Engineer: The target is a SAM-dependent methyltransferase from the Patescibacteria group, possibly a single domain of it: MTTSNLLKHTSHNPLQQLLIRNYYQRLIALLKKLPVVSILDAGCGEGFTLNRLRSERIGKQLSGIDNSTAALKLAIKIHPRFHYTAGNIYKLPYPAGKFDLVICTEVLEHLQYPVTAVNEVKRVSQKYCLFSVPHEPWFRLVNFFRGKYISTWGNHPEHIQHWSKMSFSRLISQTGLKLIAEITAFPWLIILAKKNHSN

The starting nanobody, numbered sequentially along the chain, is: QVQLVESGGGLVQAGGSLRLSCAASGSISNWVVNGWYRQAPGKQRELVAAIFSGGNTLYADSVKGRFTISRDNAKNTVYLQMNSLKPGDTAVYYCNLILLRGKPLQQYWGQGTQVTVSS

Folding the sequences together gives this model.
Amino acid sequence: MTTSNLLKHTSHNPLQQLLIRNYYQRLIALLKKLPVVSILDAGCGEGFTLNRLRSERIGKQLSGIDNSTAALKLAIKIHPRFHYTAGNIYKLPYPAGKFDLVICTEVLEHLQYPVTAVNEVKRVSQKYCLFSVPHEPWFRLVNFFRGKYISTWGNHPEHIQHWSKMSFSRLISQTGLKLIAEITAFPWLIILAKKNHSN
Amino acid sequence: QVQLVESGGGLVQAGGSLRLSCAASGSISNWVVNGWYRQAPGKQRELVAAIFSGGNTLYADSVKGRFTISRDNAKNTVYLQMNSLKPGDTAVYYCNLILLRGKPLQQYWGQGTQVTVSS
Repeated sequence: MTTSNLLKHTSHNPLQQLLIRNYYQRLIALLKKLPVVSILDAGCGEGFTLNRLRSERIGKQLSGIDNSTAALKLAIKIHPRFHYTAGNIYKLPYPAGKFDLVICTEVLEHLQYPVTAVNEVKRVSQKYCLFSVPHEPWFRLVNFFRGKYISTWGNHPEHIQHWSKMSFSRLISQTGLKLIAEITAFPWLIILAKKNHSN
Repeated sequence: QVQLVESGGGLVQAGGSLRLSCAASGSISNWVVNGWYRQAPGKQRELVAAIFSGGNTLYADSVKGRFTISRDNAKNTVYLQMNSLKPGDTAVYYCNLILLRGKPLQQYWGQGTQVTVSS
């Protein structure tokens, strides 16, 4: 039986808790210094990241958007204090610059057009964007040495995008965002970026 | 879907050894950590040992130096070599596997295997 995102965040498994705690500690360390008021979590799921931001006093106006009505129903029930919207990351229903910070975690690896999504996140952000994806370095090493195992080795059935540190950095920077921080929070990669507005 | 099947439990005299195995079947990719937990009667389930996909290991203080965790990645099977067993090691031992699957980390548990150490 697979566990849902809700069960992950309420689990008493100490190893899972260690990984999730480390992820959020590193995420929070990047964000707590930013002078941000309005925050969008693009792909918010059940709202656990939004709730963690609130508890750490990061931002004041916290909003979430997700394409899963089932996840949003749970989010409203479990974390009712935030503004939730159903929507599509390829066409966010907000004007440019609506939010001081846009967070997009654990979304890009599921997308056919991740550059389009990064551009939409960039568009609706006033200044900052944060992205995270799973880190898959073992898949690259095996495929490099054994080409004929590419399709059956290291692939996750639900992941259609696979990211190393360099390819993830390249994905984000090719949209014109300036990378402020690039870190690993095993097993995730995190990038904090800002809009490059020198003009 | 993933299924975990433990084996290797049983009755052993104090000072003896057992080797537990846990074979994972189903769609296994991007595993993060594979571990062993135990639960003695009247006690809470506790972590015994874990192996991470990067190769690092973690052990409870009570088993350090006596137990060794290892994994055969090709067979998706984790092992726990248990040496110098004590009556206090008597418990049901559970296999746990954490994967990157879908959006969140997902975890799976085996049904457990009994280890009984007689004095």

Analyst: Every structure and binding effect discussed here is computed rather than measured.

Engineer: The first mutant has Ser29→Asp in CDR1 and Ser53→Pro in CDR2. Ser29 rests against target His156, and Ser53 grazes target Phe186.

Analyst: Predicted affinity is much lower, and no reliable binding pose emerges. Proline may distort the loop, or the new charge may fit poorly, so the starting design remains the current lead.

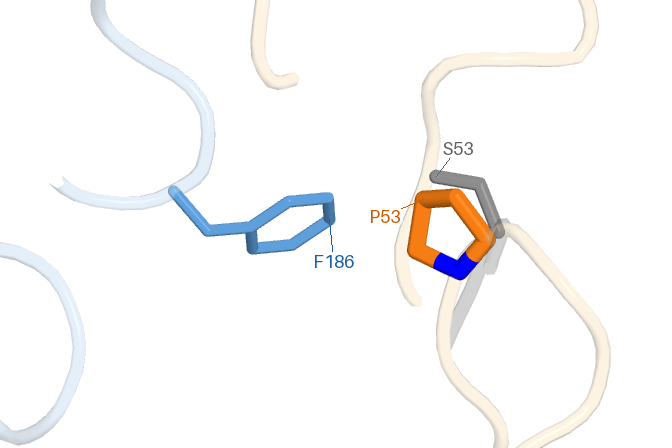
Ser53→Pro beside target Phe186, with old side chains gray, new ones orange and target residues blue. Dashes in these pictures mark polar contacts in a single prediction; only those that persist from model to model count as bonds in the text.

Engineer: What about Val33→Met in CDR1 with Tyr108→Val in CDR3? Val33 contacts target Leu15, while Tyr108 has no regular partner.

Analyst: This is expected to reduce affinity sharply, leaving the pose uncertain. Methionine may be too long beside Leu15, or Tyr108 may support the nanobody's own fold.

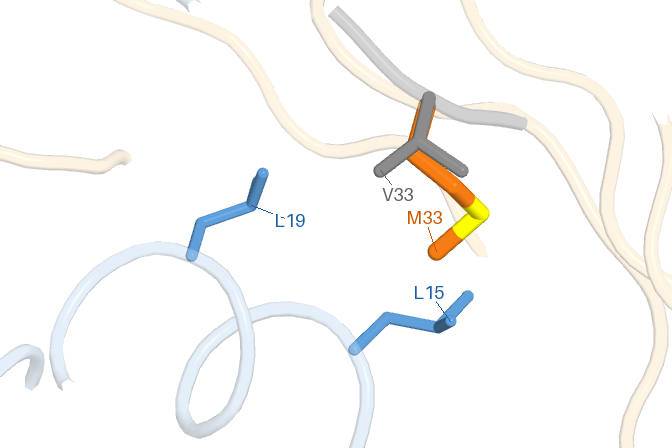
Val33→Met near target Leu15 and Leu19.

Engineer: Take Arg101→Ile and Lys103→Phe in CDR3. Arg101 brushes target His156 and Glu158; Lys103 lies against target Glu106 and hydrogen-bonds to the Gly43 backbone.

Analyst: Predicted affinity is higher, and this becomes the current lead. The pose shifts, with Phe103 settling against target Ile20, Tyr23, Tyr24, Glu106 and Trp188, while Ile101 only skims Glu158. That largely hydrophobic pocket probably suits a ring better than a charge, though the changes aren't tested separately.

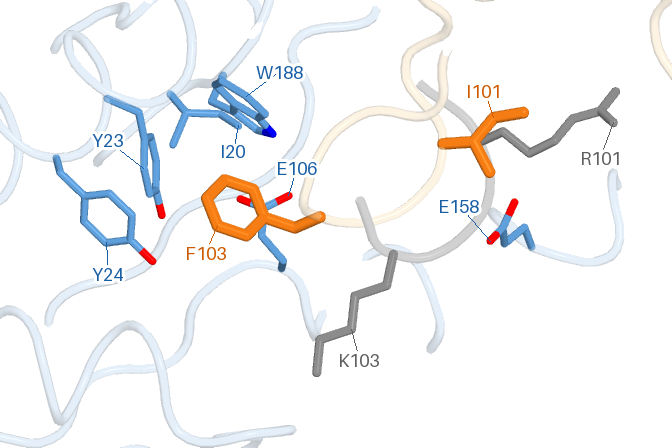
Lys103→Phe and Arg101→Ile among target Ile20, Tyr23, Tyr24, Glu106, Glu158 and Trp188.

Engineer: And Ser27→Asn with Val32→Ala, in CDR1? Ser27 just reaches target Arg146, and Val32 sits on target Phe186 and Pro187.

Analyst: Predicted affinity is essentially unchanged, so neither is kept. In a shifted pose, Asn27 grazes target Asn155 and His156, Ala32 retains only Pro187, and binder Val33 leaves Leu15. Why those losses cost so little is unclear.

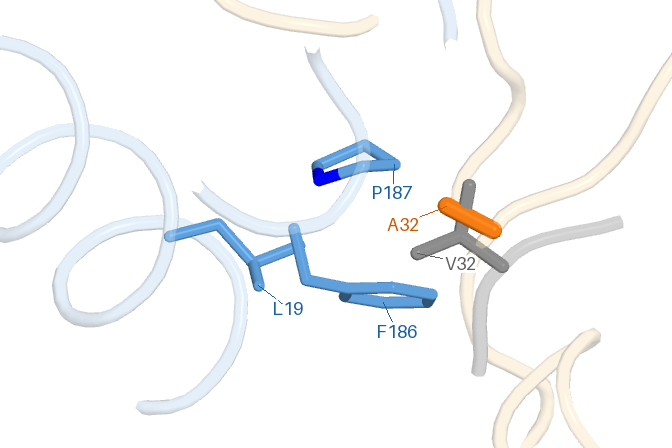
Val32→Ala near target Leu19, Phe186 and Pro187.

Engineer: Consider Ser53→Arg and Gly54→Asn in CDR2. The serine hardly reaches target Phe186, and the glycine has no lasting contact.

Analyst: The pair is expected to enhance affinity and joins the current lead. Arg53 lies against target Trp138 and Phe186, and Asn54 also meets Phe186. The larger side chains likely cover aromatic surface that was left exposed.

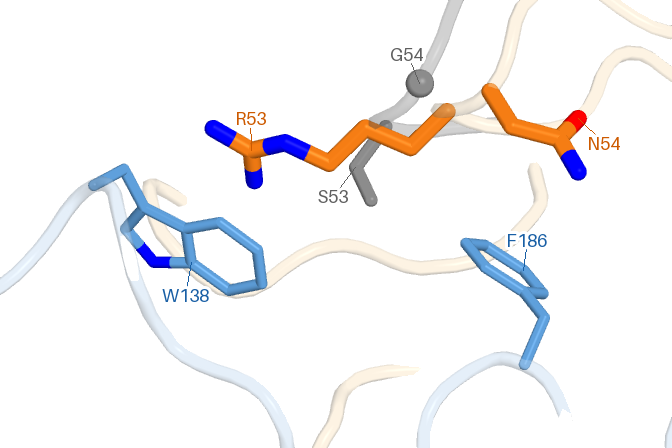
Ser53→Arg and Gly54→Asn beside target Trp138 and Phe186.

Engineer: Suppose we make Arg53→Ser, Leu100→Glu and Phe103→Lys. Arg53 and Phe103 have the contacts just described, and CDR3's Leu100 touches target Pro134, Glu136, Trp138 and Pro187.

Analyst: Predicted affinity is far lower, without a dependable pose. Besides undoing earlier changes, this puts a negative charge on a mostly nonpolar patch near Glu136, which could be costly.

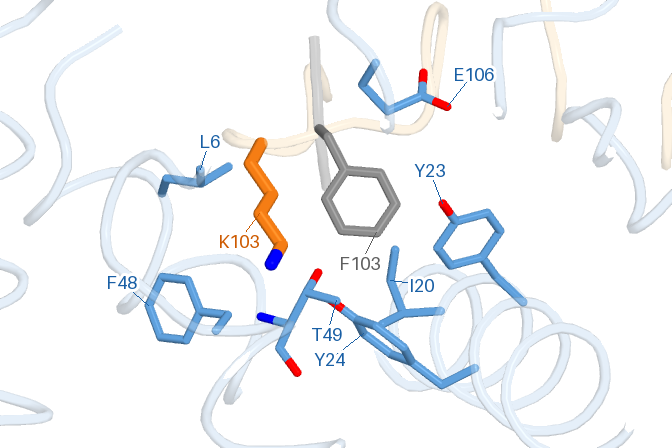
Phe103→Lys near target Ile20, Tyr23, Tyr24 and Glu106.

Engineer: How do Ile98→Asn and Gln107→Asp fare in CDR3? Ile98 contacts target Leu15 and Gln16; Gln107 hydrogen-bonds to target Asn13 and Gln16.

Analyst: They are expected to enhance affinity, and both carry forward. Asn98 hydrogen-bonds to Asn13 and Gln16, and Asp107 to target His12 and Asn13. Short polar groups seem to suit this polar stretch, even though binder Asn96 loses its bond to Asn13 and Phe103 slips off Ile20 and Tyr24.

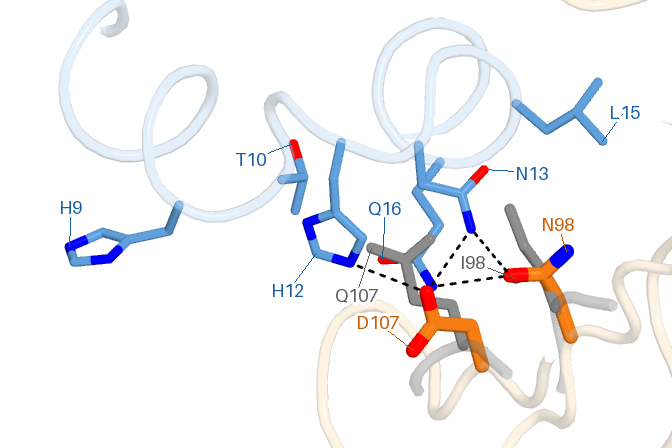
Gln107→Asp and Ile98→Asn near target His12, Asn13, Leu15 and Gln16.

Engineer: Next is Leu58→Val in CDR2 with Leu100→Pro. Leu58 lightly touches target Leu15 and Leu18, while Leu100 rests on target Pro134 and Pro187.

Analyst: Predicted affinity is much lower. Val58 falls out of contact, and Pro100 loses Pro187, though it keeps Pro134 and gains a backbone hydrogen bond to target His159. Binder Leu105 also loses its backbone bond to target Gln16, so proline may be reshaping CDR3.

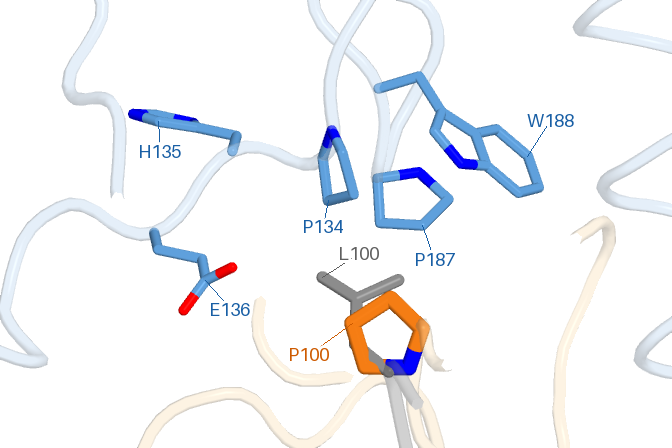
Leu100→Pro near target Pro134, Pro187 and Trp188.

Engineer: What of Phe103→Tyr with Leu105→Lys, also in CDR3? Phe103 now meets target Tyr23, Glu106 and Trp188; Leu105 lies against target Gln16 and bonds to it through its backbone.

Analyst: A large reduction in affinity is expected, and the pose is unresolved. Burying either a hydroxyl or a lysine charge could be responsible.

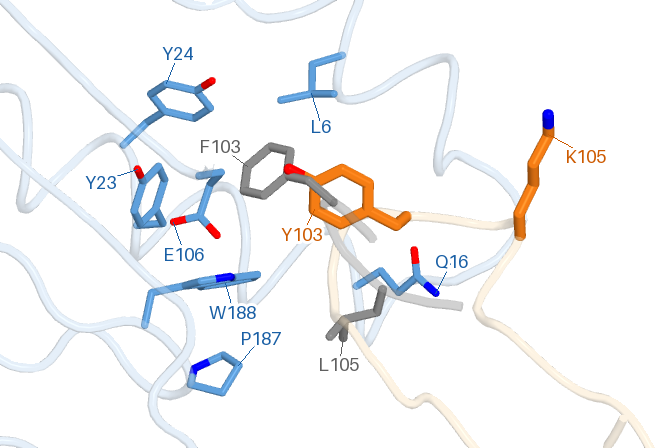
Phe103→Tyr and Leu105→Lys near target Gln16, Tyr23, Glu106 and Trp188.

Engineer: And Phe103→Thr with Asp107→Ser? The ring occupies that same pocket, and the aspartate bonds to target His12 and Asn13.

Analyst: Here predicted affinity is lower. The nanobody binds in a different pose, with Thr103 on target Leu141 and Ser107 lacking a stable partner. Both replacements may be too small to anchor the loop.

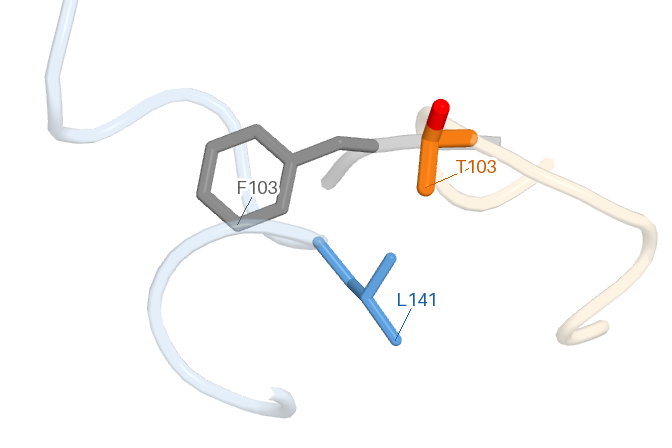
Phe103→Thr beside target Leu141.

Engineer: Try Phe52→Ile in CDR2 with Phe103→Trp. Phe52 spans target Leu19 and Phe186, and Phe103 sits by target Tyr23, Glu106 and Trp188.

Analyst: These are expected to reduce affinity greatly. Trp103 keeps those neighbors and adds Tyr24, but Ile52 loses Leu19. Binder Tyr37 and Arg53 lose target contacts too, and Leu105 its backbone bond. The bulkier ring may pry the interface open, or isoleucine may leave a gap.

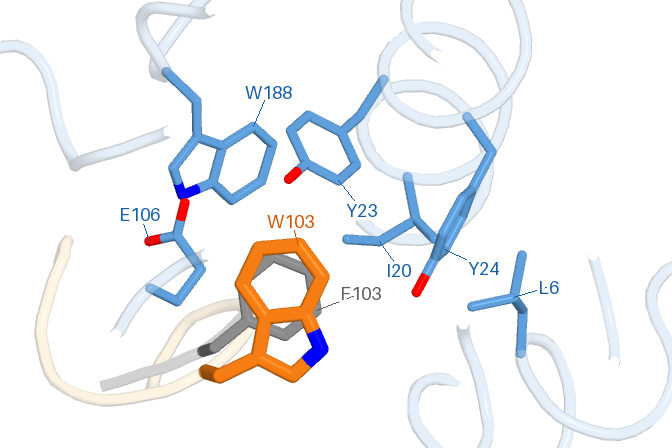
Phe103→Trp among target Tyr23, Tyr24, Glu106 and Trp188.

Engineer: What happens with Leu105→Phe and Asp107→Asn? Leu105 engages target Gln16, and Asp107 bonds to target His12 and Asn13.

Analyst: Predicted affinity is far lower. In a shifted pose, Phe105 touches target Gln16, Leu19, Pro187 and Trp188, but Phe103 loses Tyr23 and Trp188. Asn107 bonds only to Asn13, which binder Asn98 releases. The added ring possibly displaces Phe103, though the lost charge may matter too.

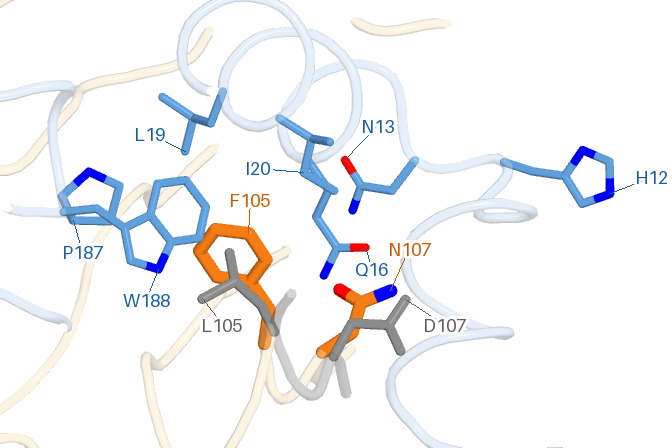
Leu105→Phe and Asp107→Asn near target His12, Asn13, Gln16, Leu19 and Trp188.

Engineer: Now pair Pro104→Ser with Leu105→Lys. Pro104 contacts target Ile20 and Trp188, and Leu105 is against target Gln16.

Analyst: Again a steep reduction in affinity is expected, with no trustworthy pose. Both mutants carrying Lys105 behave this way, suggesting that charge fits poorly there, although neither isolates it.

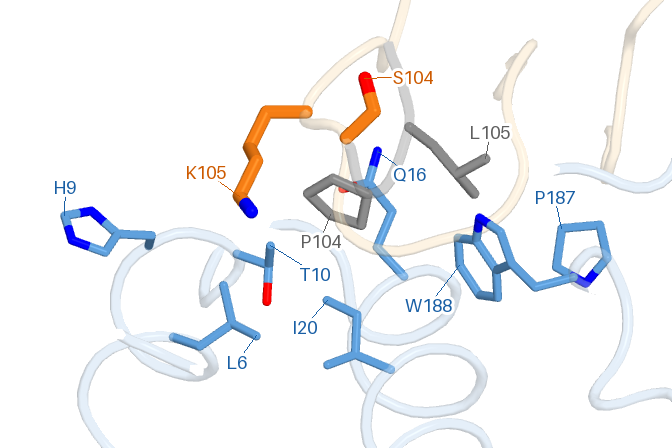
Leu105→Lys and Pro104→Ser near target Gln16, Ile20 and Trp188.

Engineer: What about Arg53→Ser and Leu100→Glu, leaving Phe103 in place? Arg53 touches target Phe186; Leu100 covers target Pro134 and Pro187.

Analyst: Predicted affinity is much lower, and no clear pose forms even with Phe103. Earlier designs dock with Ser53, so glutamate against the nonpolar prolines is the likelier cause.

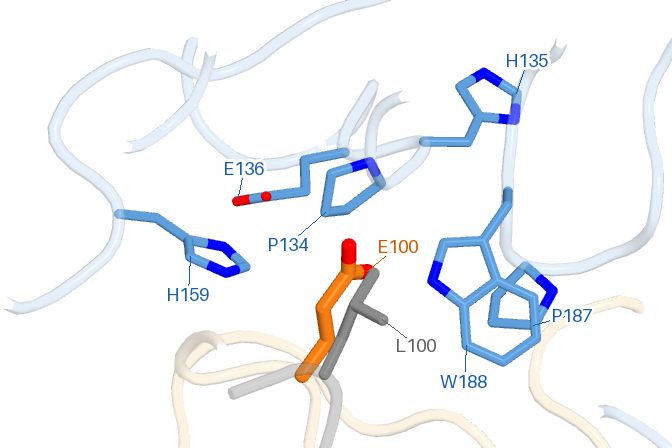
Leu100→Glu near target Pro134, Glu136, Pro187 and Trp188.

Engineer: Take Thr57→Ile in CDR2, Asn98→Ile and Pro104→Leu. Thr57 has no persistent contact, Asn98 bonds to target Asn13 and Gln16, and Pro104 touches target Ile20 and Trp188.

Analyst: Predicted affinity is higher, making this the current lead. Ile57 stays clear of the target, Ile98 returns to Leu15 and Gln16, and Leu104 reaches target Ser4 and Leu6. Binder Asn96 regains its bond to Asn13 and Phe103 adds target Ser132 and Val133, though Leu105 loses its backbone bond. Better nonpolar packing is a plausible reason, but no single change can be credited.

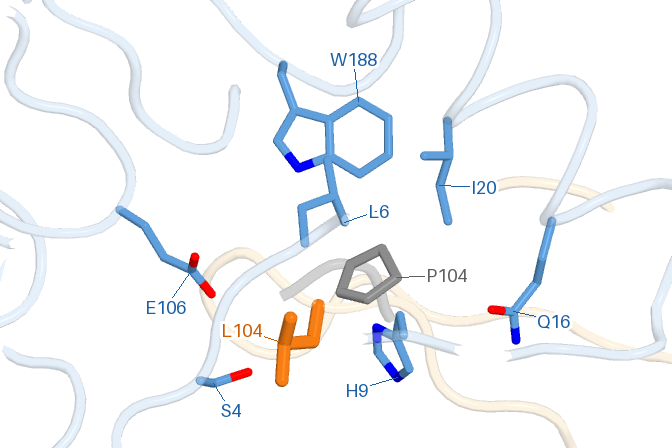
Pro104→Leu near target Ser4, Leu6, Ile20 and Trp188.

Engineer: Which design is best overall?

Analyst: That last mutant, with a confidently modelled interface and far higher predicted affinity than the start. It carries Ser53→Arg, Gly54→Asn, Thr57→Ile, Arg101→Ile, Lys103→Phe, Pro104→Leu and Gln107→Asp: QVQLVESGGGLVQAGGSLRLSCAASGSISNWVVNGWYRQAPGKQRELVAAIFRNGNILYADSVKGRFTISRDNAKNTVYLQMNSLKPGDTAVYYCNLILLIGFLLQDYWGQGTQVTVSS

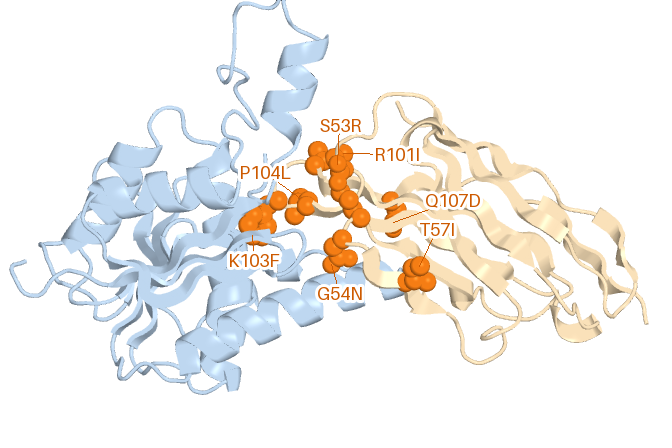
The final complex, with the target pale blue, the binder pale orange and side chains differing from the start as orange spheres.

Engineer: So what does this target want from a binder?

Analyst: The predictions favor a hydrophobic CDR3, with Phe103 in the pocket by target Tyr23, Pro134 and Trp188, flanked by leucines at 100, 104 and 105. They favor covering target Phe186 and Trp138 with the large side chains of Phe52 and Arg53, helped by Asn54, and surrounding target Leu15 with Val33, Tyr37, Leu47 and Ile98. Target Asn13 calls for hydrogen-bonding partners, here Tyr37, Asn96 and Asp107.

With the caveat that changes come in combinations, the predictions argue against charge at binder positions 100, 103 and 105, proline at 53 or 100, a ring at 105, and replacing Phe52 or Phe103. Extra contacts at one position seem to help little when they unseat the neighbors.